A tryptophan on a beta strand marks this site, alongside leucines, a lysine and a nearby helix. The target is a YCII-related domain-containing protein from Lichenibacterium, possibly a single domain of it, and the binder is a nanobody.

Target sequence: MERGGWKFWCRRQERLLCYIVATDDCAEAEKGLRNHDPFAEVLDVERVPDKVFALLDMKPGQVTGWSTMSW

Starting nanobody: QVQLQESGGGTVQPGGSLKLSCSAAPELAALANAMGWFRQAPGQEREFVAGILAFGGRTYYADSVKGRFTISRDNAMNAVYLQMNSVKAEDTAVYYCAAEVRGFGSRSPEDYDYWGQGTQVTVSS

A model of the two together, with the target as the first chain:
């Protein structure tokens, strides 16, 4: 029963991407991710505790991420 | 407050072995894309020793420790370990655990966002 968010590992072409979504419900988090980056292919999904959002200075519902130059 | 905590340092004879541990706060363990070990001898710059990626679990090593040191991770314990075998005098240093949040396996200390306090390893006869 932990409040939190979700970490999505994604691929877009040759790039590895990592997204953090500050949304407790997984289906809503995935919807937020798809609105943010509709072309990313989800490779894996991990639960993250809400304390991650403090480390990243995230607000509720926010999506943040970064990518490599290539895979 | 404390995000990374090293333990296991001490004195070891040349040729001996030592295992270092790094405990990460759950939120940092979840966020970090790489965890690594760095070391700093007196009067030297902090140098990369070993790292492990969160995605895929690939490990990578400085040439000076390849074949002698092994990095590993226990996700259930939010812990990363450095098994040091066949230690040499030049391995004497303060060893630091570090976490990389915005990257994918840098060997440069300036790319690591979180650091432990360090644990002393001394190789002496």
């Amino acid at each position: 029963m932990e409040r939190g968010g979700w970490k999505f590992w994604c691929r877009r072409q040759e790039r590895l991407l990592c997204y953090i979504v500050a949304t407790d419900d997984c289906a809503e988090a995935e919807k937020g991710l798809r609105n943010h980056d509709p072309f990313a292919e989800v490779l894996d999904v991990e639960r993250v505790p809400d304390k991650v959002f403090a480390l990243l200075d995230m607000k509720p519902g926010q999506v943040t991420g970064w990518s490599t130059m290539s895979w | 407050q404390v995000q990374l905590q090293e333990s296991g340092g001490g004195t070891v004879q040349p040729g001996g072995s030592l295992k270092l541990s790094c405990s990460a706060a759950p939120e940092l363990a979840a966020l970090a894309n790489a965890m690594g070990w760095f070391r700093q001898a007196p009067g030297q710059e902090r140098e990369f020793v070993a790292g492990i990626l969160a995605f895929g679990g690939r490990t990578y090593y400085a040439d000076s420790v390849k074949g002698r040191f092994t990095i590993s991770r226990d996700n259930a314990m939010n812990a990363v370990y450095l098994q040091m075998n066949s230690v040499k005098a030049e391995d004497t240093a303060v060893y630091y655990c570090a976490a990389e949040v915005r990257g994918f396996g840098s060997r440069s200390p300036e790319d690591y966002d979180y650091w432990g306090q360090g644990t002393q390893v001394t190789v002496s006869s």

Numbering is sequential along each chain, not an antibody scheme, and all mutations are in the binder. Every structure here, and every gain or loss in binding, is computed rather than measured.

At the start, binder CDR1 lies against target helix residues K51, V52, L55 and L56 and hydrogen-bonds to target K7. Binder F55 (CDR2) and F104 (CDR3) both rest on target W9 and L16.

Next to the starting design, the L28->F + G103->Y + F104->Y variant is predicted to bind worse. In CDR1, F28 leans more fully on target L55. In CDR3, Y103 finds no lasting partner, and Y104 keeps target W9, L16 and T68 but loses W66 and S67. Binder L31 and N33 also lose their hydrogen bonds to target K7. The added hydroxyl at 104 may suit this greasy patch poorly.

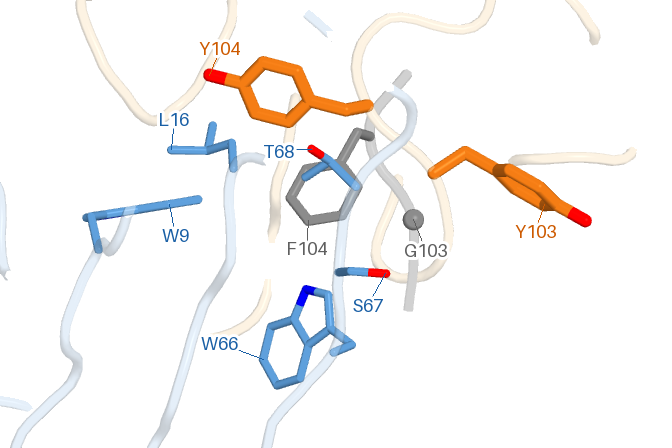
F104->Y and G103->Y near target W9, L16 and W66, with old side chains gray, new ones orange and target residues blue. Here and below, any dashes link polar atoms that lie close in one sampled model; some don't hold up in repeat predictions, and the text doesn't count them.

The thing to know about F104->L + D111->E is that it strengthens the modelled interaction. Binder L104 keeps the phenylalanine's partners, target W9, L16, W66, S67 and T68, and adds L17. Binder E27 gains a salt bridge with target K51. Position 111 in CDR3 has no steady contact either way, so a better fit of the flexible leucine is the likelier cause, though it is not isolated. Both mutations are carried forward.

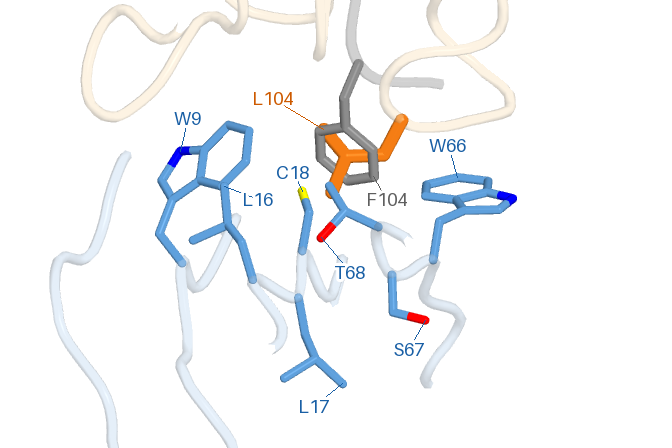
F104->L among target W9, L16, L17 and W66.

Predicted binding after F55->L + R102->G is far worse than that of the best design so far. The complex cannot be modelled reliably, leaving only the old contacts to read. Binder F55 covered target W9, L16, L43 and D44, while R102 in CDR3 hydrogen-bonded to target W66 and the backbone of L55. Losing either the broad ring or the long donor side chain could loosen the hold.

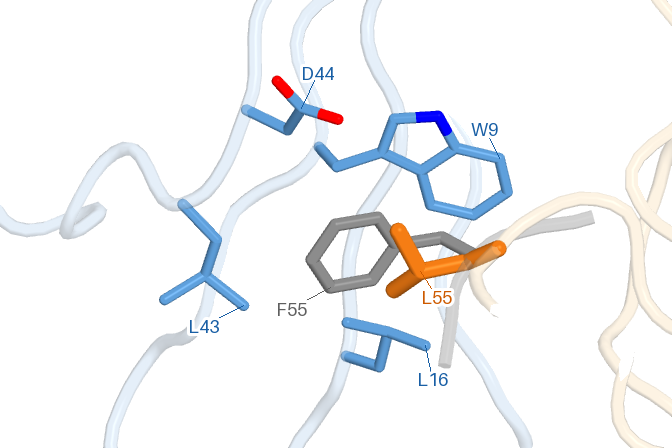
F55->L beside target W9, L16, L43 and D44.

The computed effect of L31->I + I52->M + G103->S is strongly detrimental. In CDR1, I31 reaches target I20, V52, L55 and L56 but gives up the leucine's backbone hydrogen bond to K7 and its contact with P49. Binder M52 in CDR2 makes no steady contact, and S103 only grazes target W66, as glycine did. These contacts do not explain so large a drop.

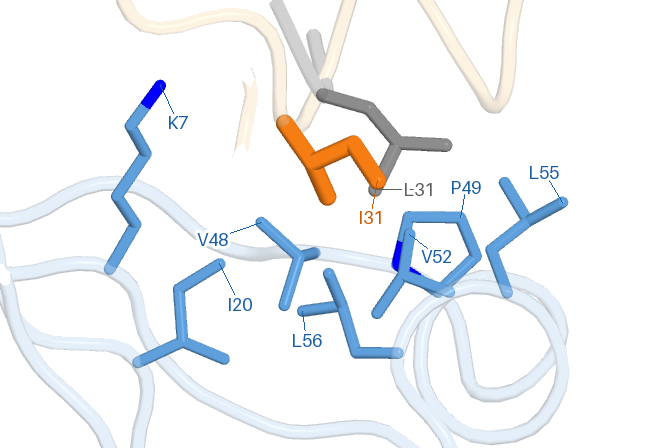
L31->I near target K7, I20, V52, L55 and L56.

With R58->V + G103->F, predicted affinity falls sharply, and no trustworthy binding mode emerges. Binder R58 in CDR2 lay against W71, the target's terminal tryptophan, which a short valine may not reach. Phenylalanine at 103 also puts bulk where glycine may allow CDR3 a tight turn.

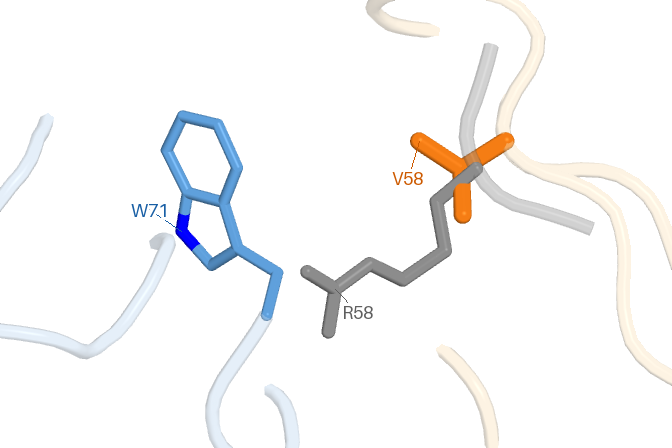
R58->V beside target W71.

The affinity expected from L53->F + F55->Y + R102->W trails far behind the best design so far. The model cannot place this binder with confidence. In CDR2, L53 only brushed target L16, and F55 sat on the W9 patch. Enlarging both may crowd that surface, while tryptophan at 102 is unlikely to reproduce the arginine's hydrogen bond to the target L55 backbone.

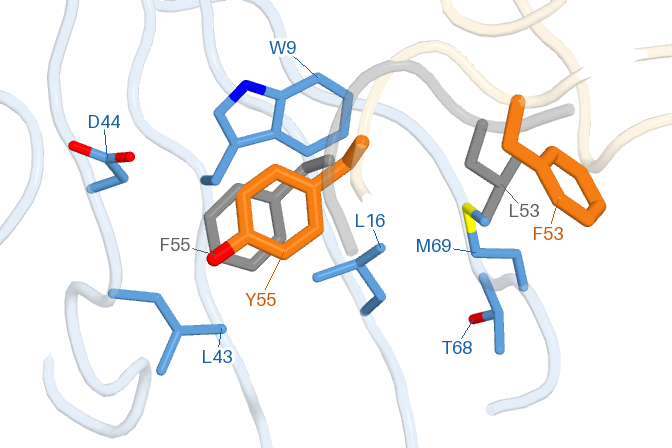
F55->Y and L53->F near target W9, L16, L43 and M69.

Next to the best design so far, the L53->I + F55->I + L104->I variant is predicted to bind worse. Binder I53 still just skims target L16. Binder I55 holds target W9 and L16 but falls short of L43 and D44, and I104 trades target T68 for C18. All remain hydrophobic, so reach and shape probably matter here as well as greasiness.

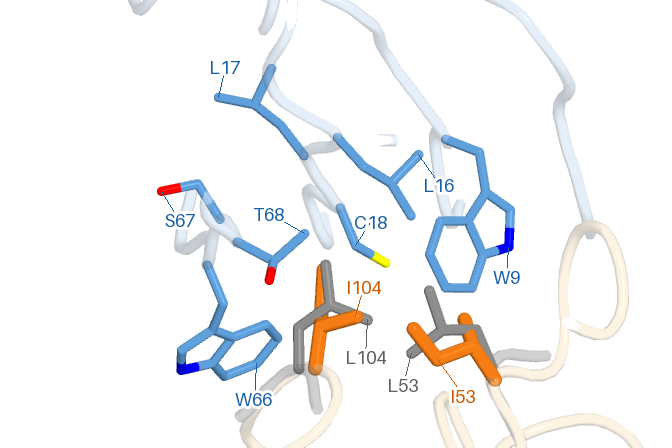
L104->I and L53->I near target W9, L16, C18 and W66.

R58->K + R102->N + L104->F greatly weakens the modelled interaction, and the binder's placement becomes uncertain. The mutations alter the contact with target W71, shorten the side chain that reached the target L55 backbone, and restore a ring beside target W9. The starting design accommodated F104, which points tentatively to the arginine replacements.

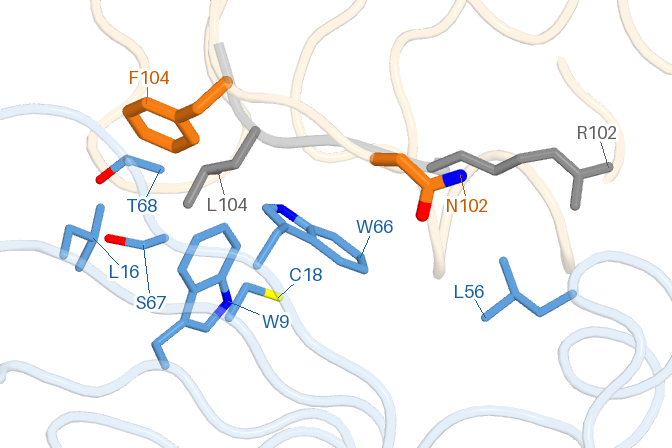
L104->F and R102->N near target W9, L16, L56 and W66.

Predicted binding after L31->I + I52->M + E100->I is far better than that of the best design so far. Binder I31 sits on target V52, L55 and L56, M52 grazes target W71, and binder A34 gains contact with W71 too, although the E27 salt bridge is lost. Position 100 in CDR3 has no steady target contact before or after.

The same mutations at 31 and 52 fared badly alongside G103->S, so the difference lies in gaining I100, keeping G103, or both. Replacing a charge with a hydrophobic side chain may help CDR3 settle, but the contacts do not show this. All three mutations are carried forward.

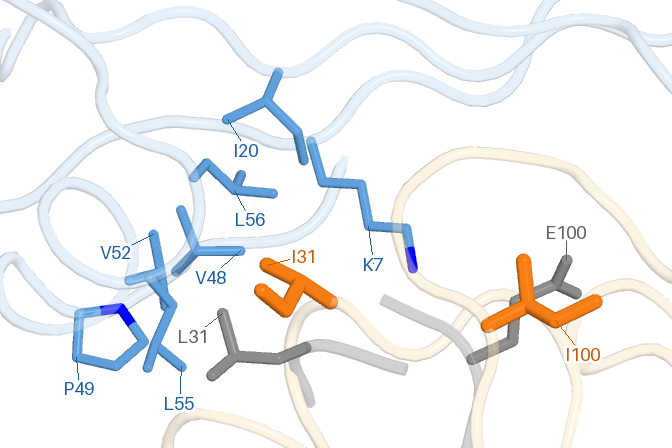
L31->I and E100->I, with target V52, L55 and L56 among the residues drawn.

The computed effect of V101->I + L104->Y is strongly unfavorable. In CDR3, I101 meets target L56 just as valine did. Binder Y104, however, loses target W9, L16, W66 and S67, along with the backbone hydrogen bond to T68, and binder N33 lets go of target K7. Tyrosine seems too large or too polar for the leucine's niche.

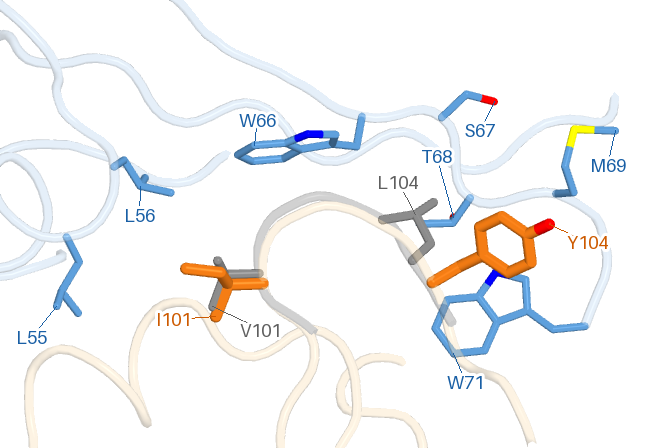
L104->Y and V101->I near target L56, W66, T68 and M69.

With N33->D + G51->L + F55->Y, predicted affinity drops steeply. In CDR1, N33 hydrogen-bonded to target K7 and touched W9 and C18. D33 turns to target W66 and T68 instead, despite its opposite charge to the lysine. Binder Y55 keeps the phenylalanine's partners, L51 in CDR2 finds none, and binder A34 and F48 leave target W71. The rearrangement around 33 or the bulk at 51 may be responsible.

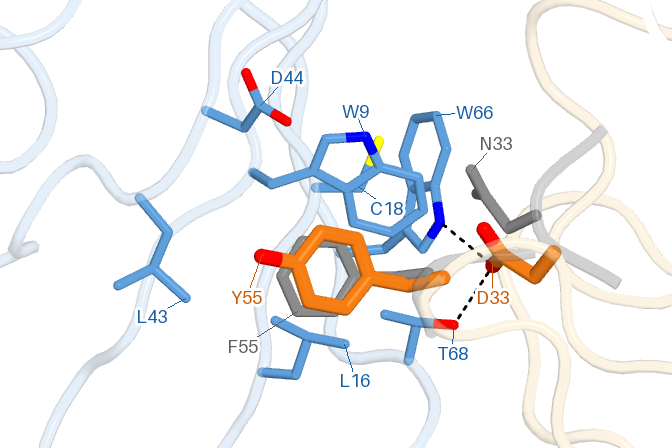
F55->Y and N33->D near target W9, L16, W66 and T68.

The affinity expected from E27->D + Y60->N + S106->E is far below that of the best design so far. Binder D27 touches target K51 in place of L55. In CDR2, N60 still meets target W71 but offers no aromatic face. In CDR3, E106 loses the serine's hydrogen bond to target S70, suggesting that a small donor suits this spot beside the target's tail.

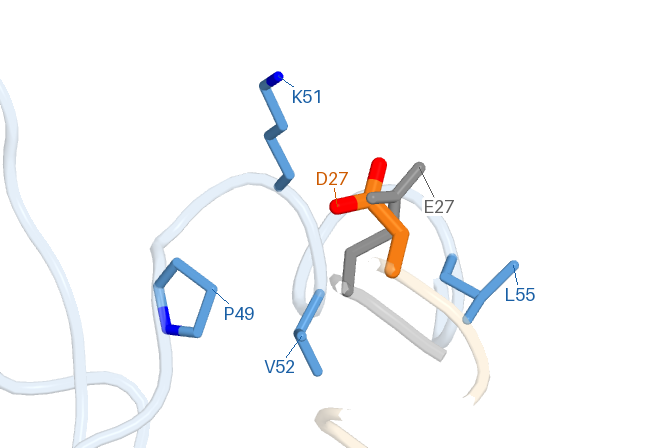
E27->D near target K51, V52 and L55.

The A34->F + Y60->N + S106->T variant is predicted to bind far worse than the best design so far. Binder positions 34 and 60 both lose target W71, as does framework F48, and T106 fails to hold target S70 despite keeping a hydroxyl. A large ring at 34 may take up room that the terminal tryptophan needs.

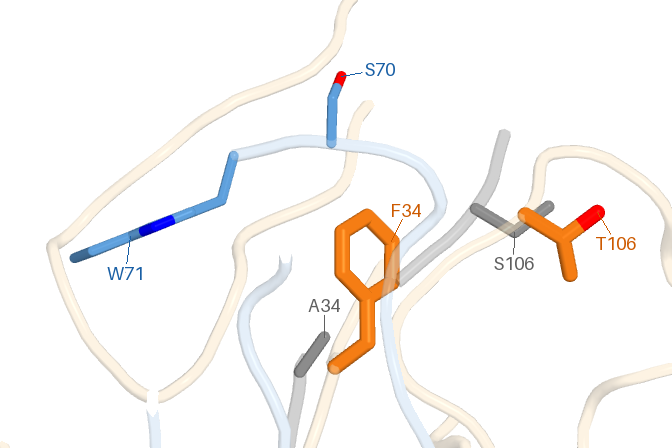
S106->T and A34->F near target S70 and W71.

N33->V + G103->S severely weakens the modelled interaction, leaving no dependable structure of the complex. Valine cannot make the side-chain hydrogen bond from binder N33 to target K7. Binder G103 only brushed target W66 and T68, so any cost of serine there may come through loop shape.

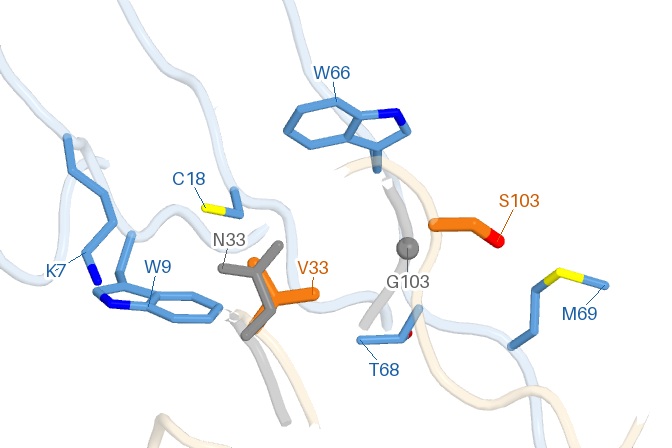
N33->V and G103->S near target K7, W9, W66 and T68.

Predicted binding after N33->Y + L53->Y + S106->T is far worse than that of the best design so far. The binder shifts on the target. Its Y33 bonds to the target T68 backbone instead of K7, Y53 stays on target M69, and T106 again misses target S70. Binder A34, F48 and Y60 all lose target W71, and the new contacts apparently do not compensate.

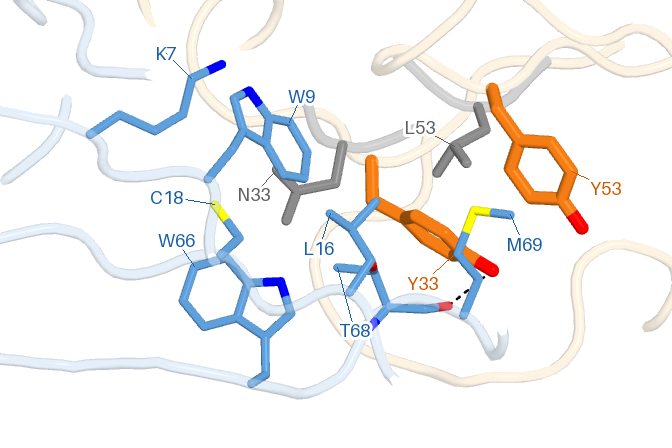
N33->Y and L53->Y near target K7, W9, T68 and M69.

The computed effect of F55->M + G103->Y + G105->E is heavily detrimental, and the model settles on no convincing arrangement. Binder G105 in CDR3 formed a backbone-to-backbone hydrogen bond with target S70. Replacing the glycines on both sides of L104 could distort that pairing, while methionine at 55 removes the ring from the target W9 patch.

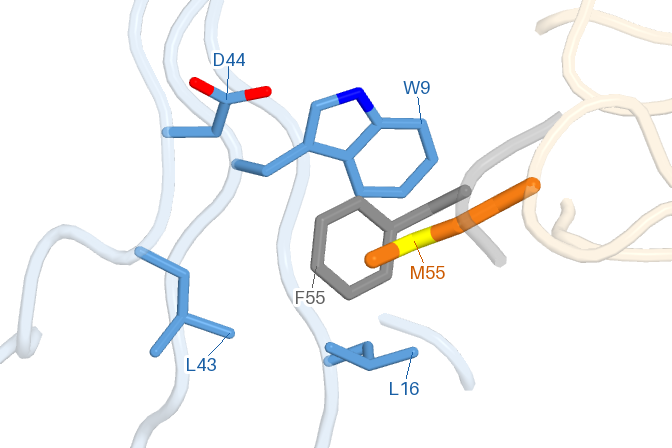
F55->M beside target W9, L16 and L43.

With I31->L + L104->R, predicted affinity decreases sharply. Binder L31 keeps the isoleucine's helix contacts and adds target I20. Binder R104 retains only target M69, losing the hydrophobic patch and the T68 backbone bond, and binder N33 loses target K7 and W9. The cost of burying a charge among nonpolar side chains is the likely reason.

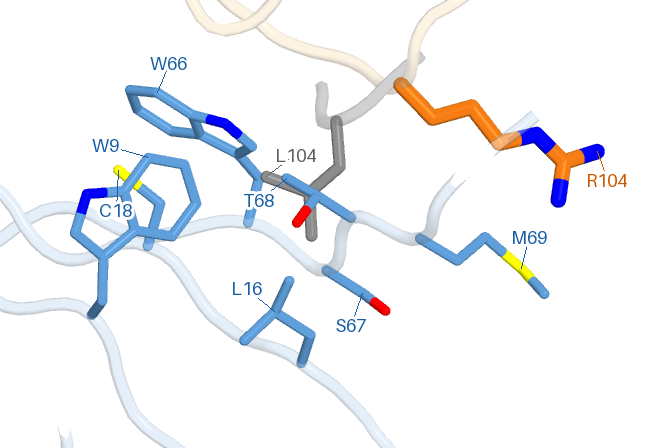
L104->R near target W9, L16, W66 and M69.

The affinity expected from Y60->F + R102->S trails that of the best design so far. Binder F60 still rests on target W71. Binder S102 merely grazes target W66, whereas arginine lay along L56 and W66 and hydrogen-bonded to the L55 backbone. That lost reach probably explains more than the missing hydroxyl at 60.

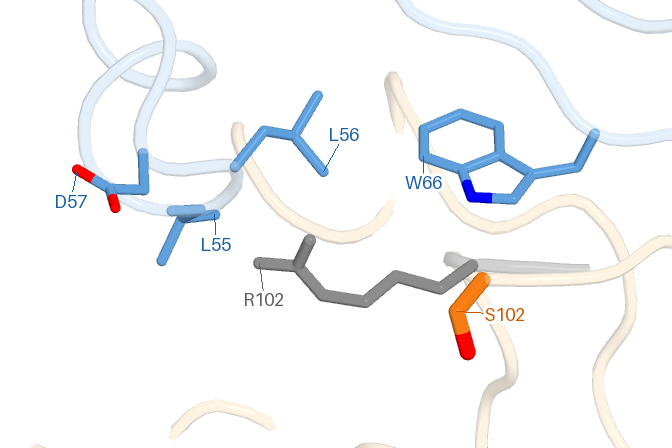
R102->S near target L55, L56 and W66.

The best design overall carries L31->I + I52->M + E100->I + F104->L + D111->E. It is predicted to bind far better than the start, with a confidently modelled interface.

Final nanobody: QVQLQESGGGTVQPGGSLKLSCSAAPELAAIANAMGWFRQAPGQEREFVAGMLAFGGRTYYADSVKGRFTISRDNAMNAVYLQMNSVKAEDTAVYYCAAIVRGLGSRSPEEYDYWGQGTQVTVSS

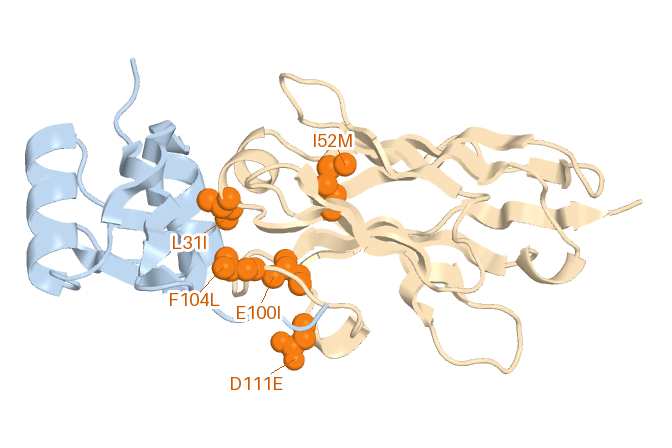
The whole final complex, with the target pale blue, the binder pale orange and side chains that differ from the start as orange spheres.

The predictions favor covering the target's W9, L16 and W66 patch with leucine at binder 104 and phenylalanine at 55, with asparagine at 33 bonding to target K7. The target helix suits an aliphatic side chain at binder 31 and a long arginine at 102 that reaches its backbone. The target's tail pairs with the CDR3 backbone at 104, 105 and 107 and with a serine at 106, while its W71 nestles against binder A34, F48, Y60 and R107. The best design also has isoleucine at 100, whose role appears indirect.

The predictions disfavor tyrosine or arginine at 104, replacing N33, F55, R102 or S106, and adding bulk at A34, G103 or G105. Because these mutations always come in combination, each single-position preference remains an inference.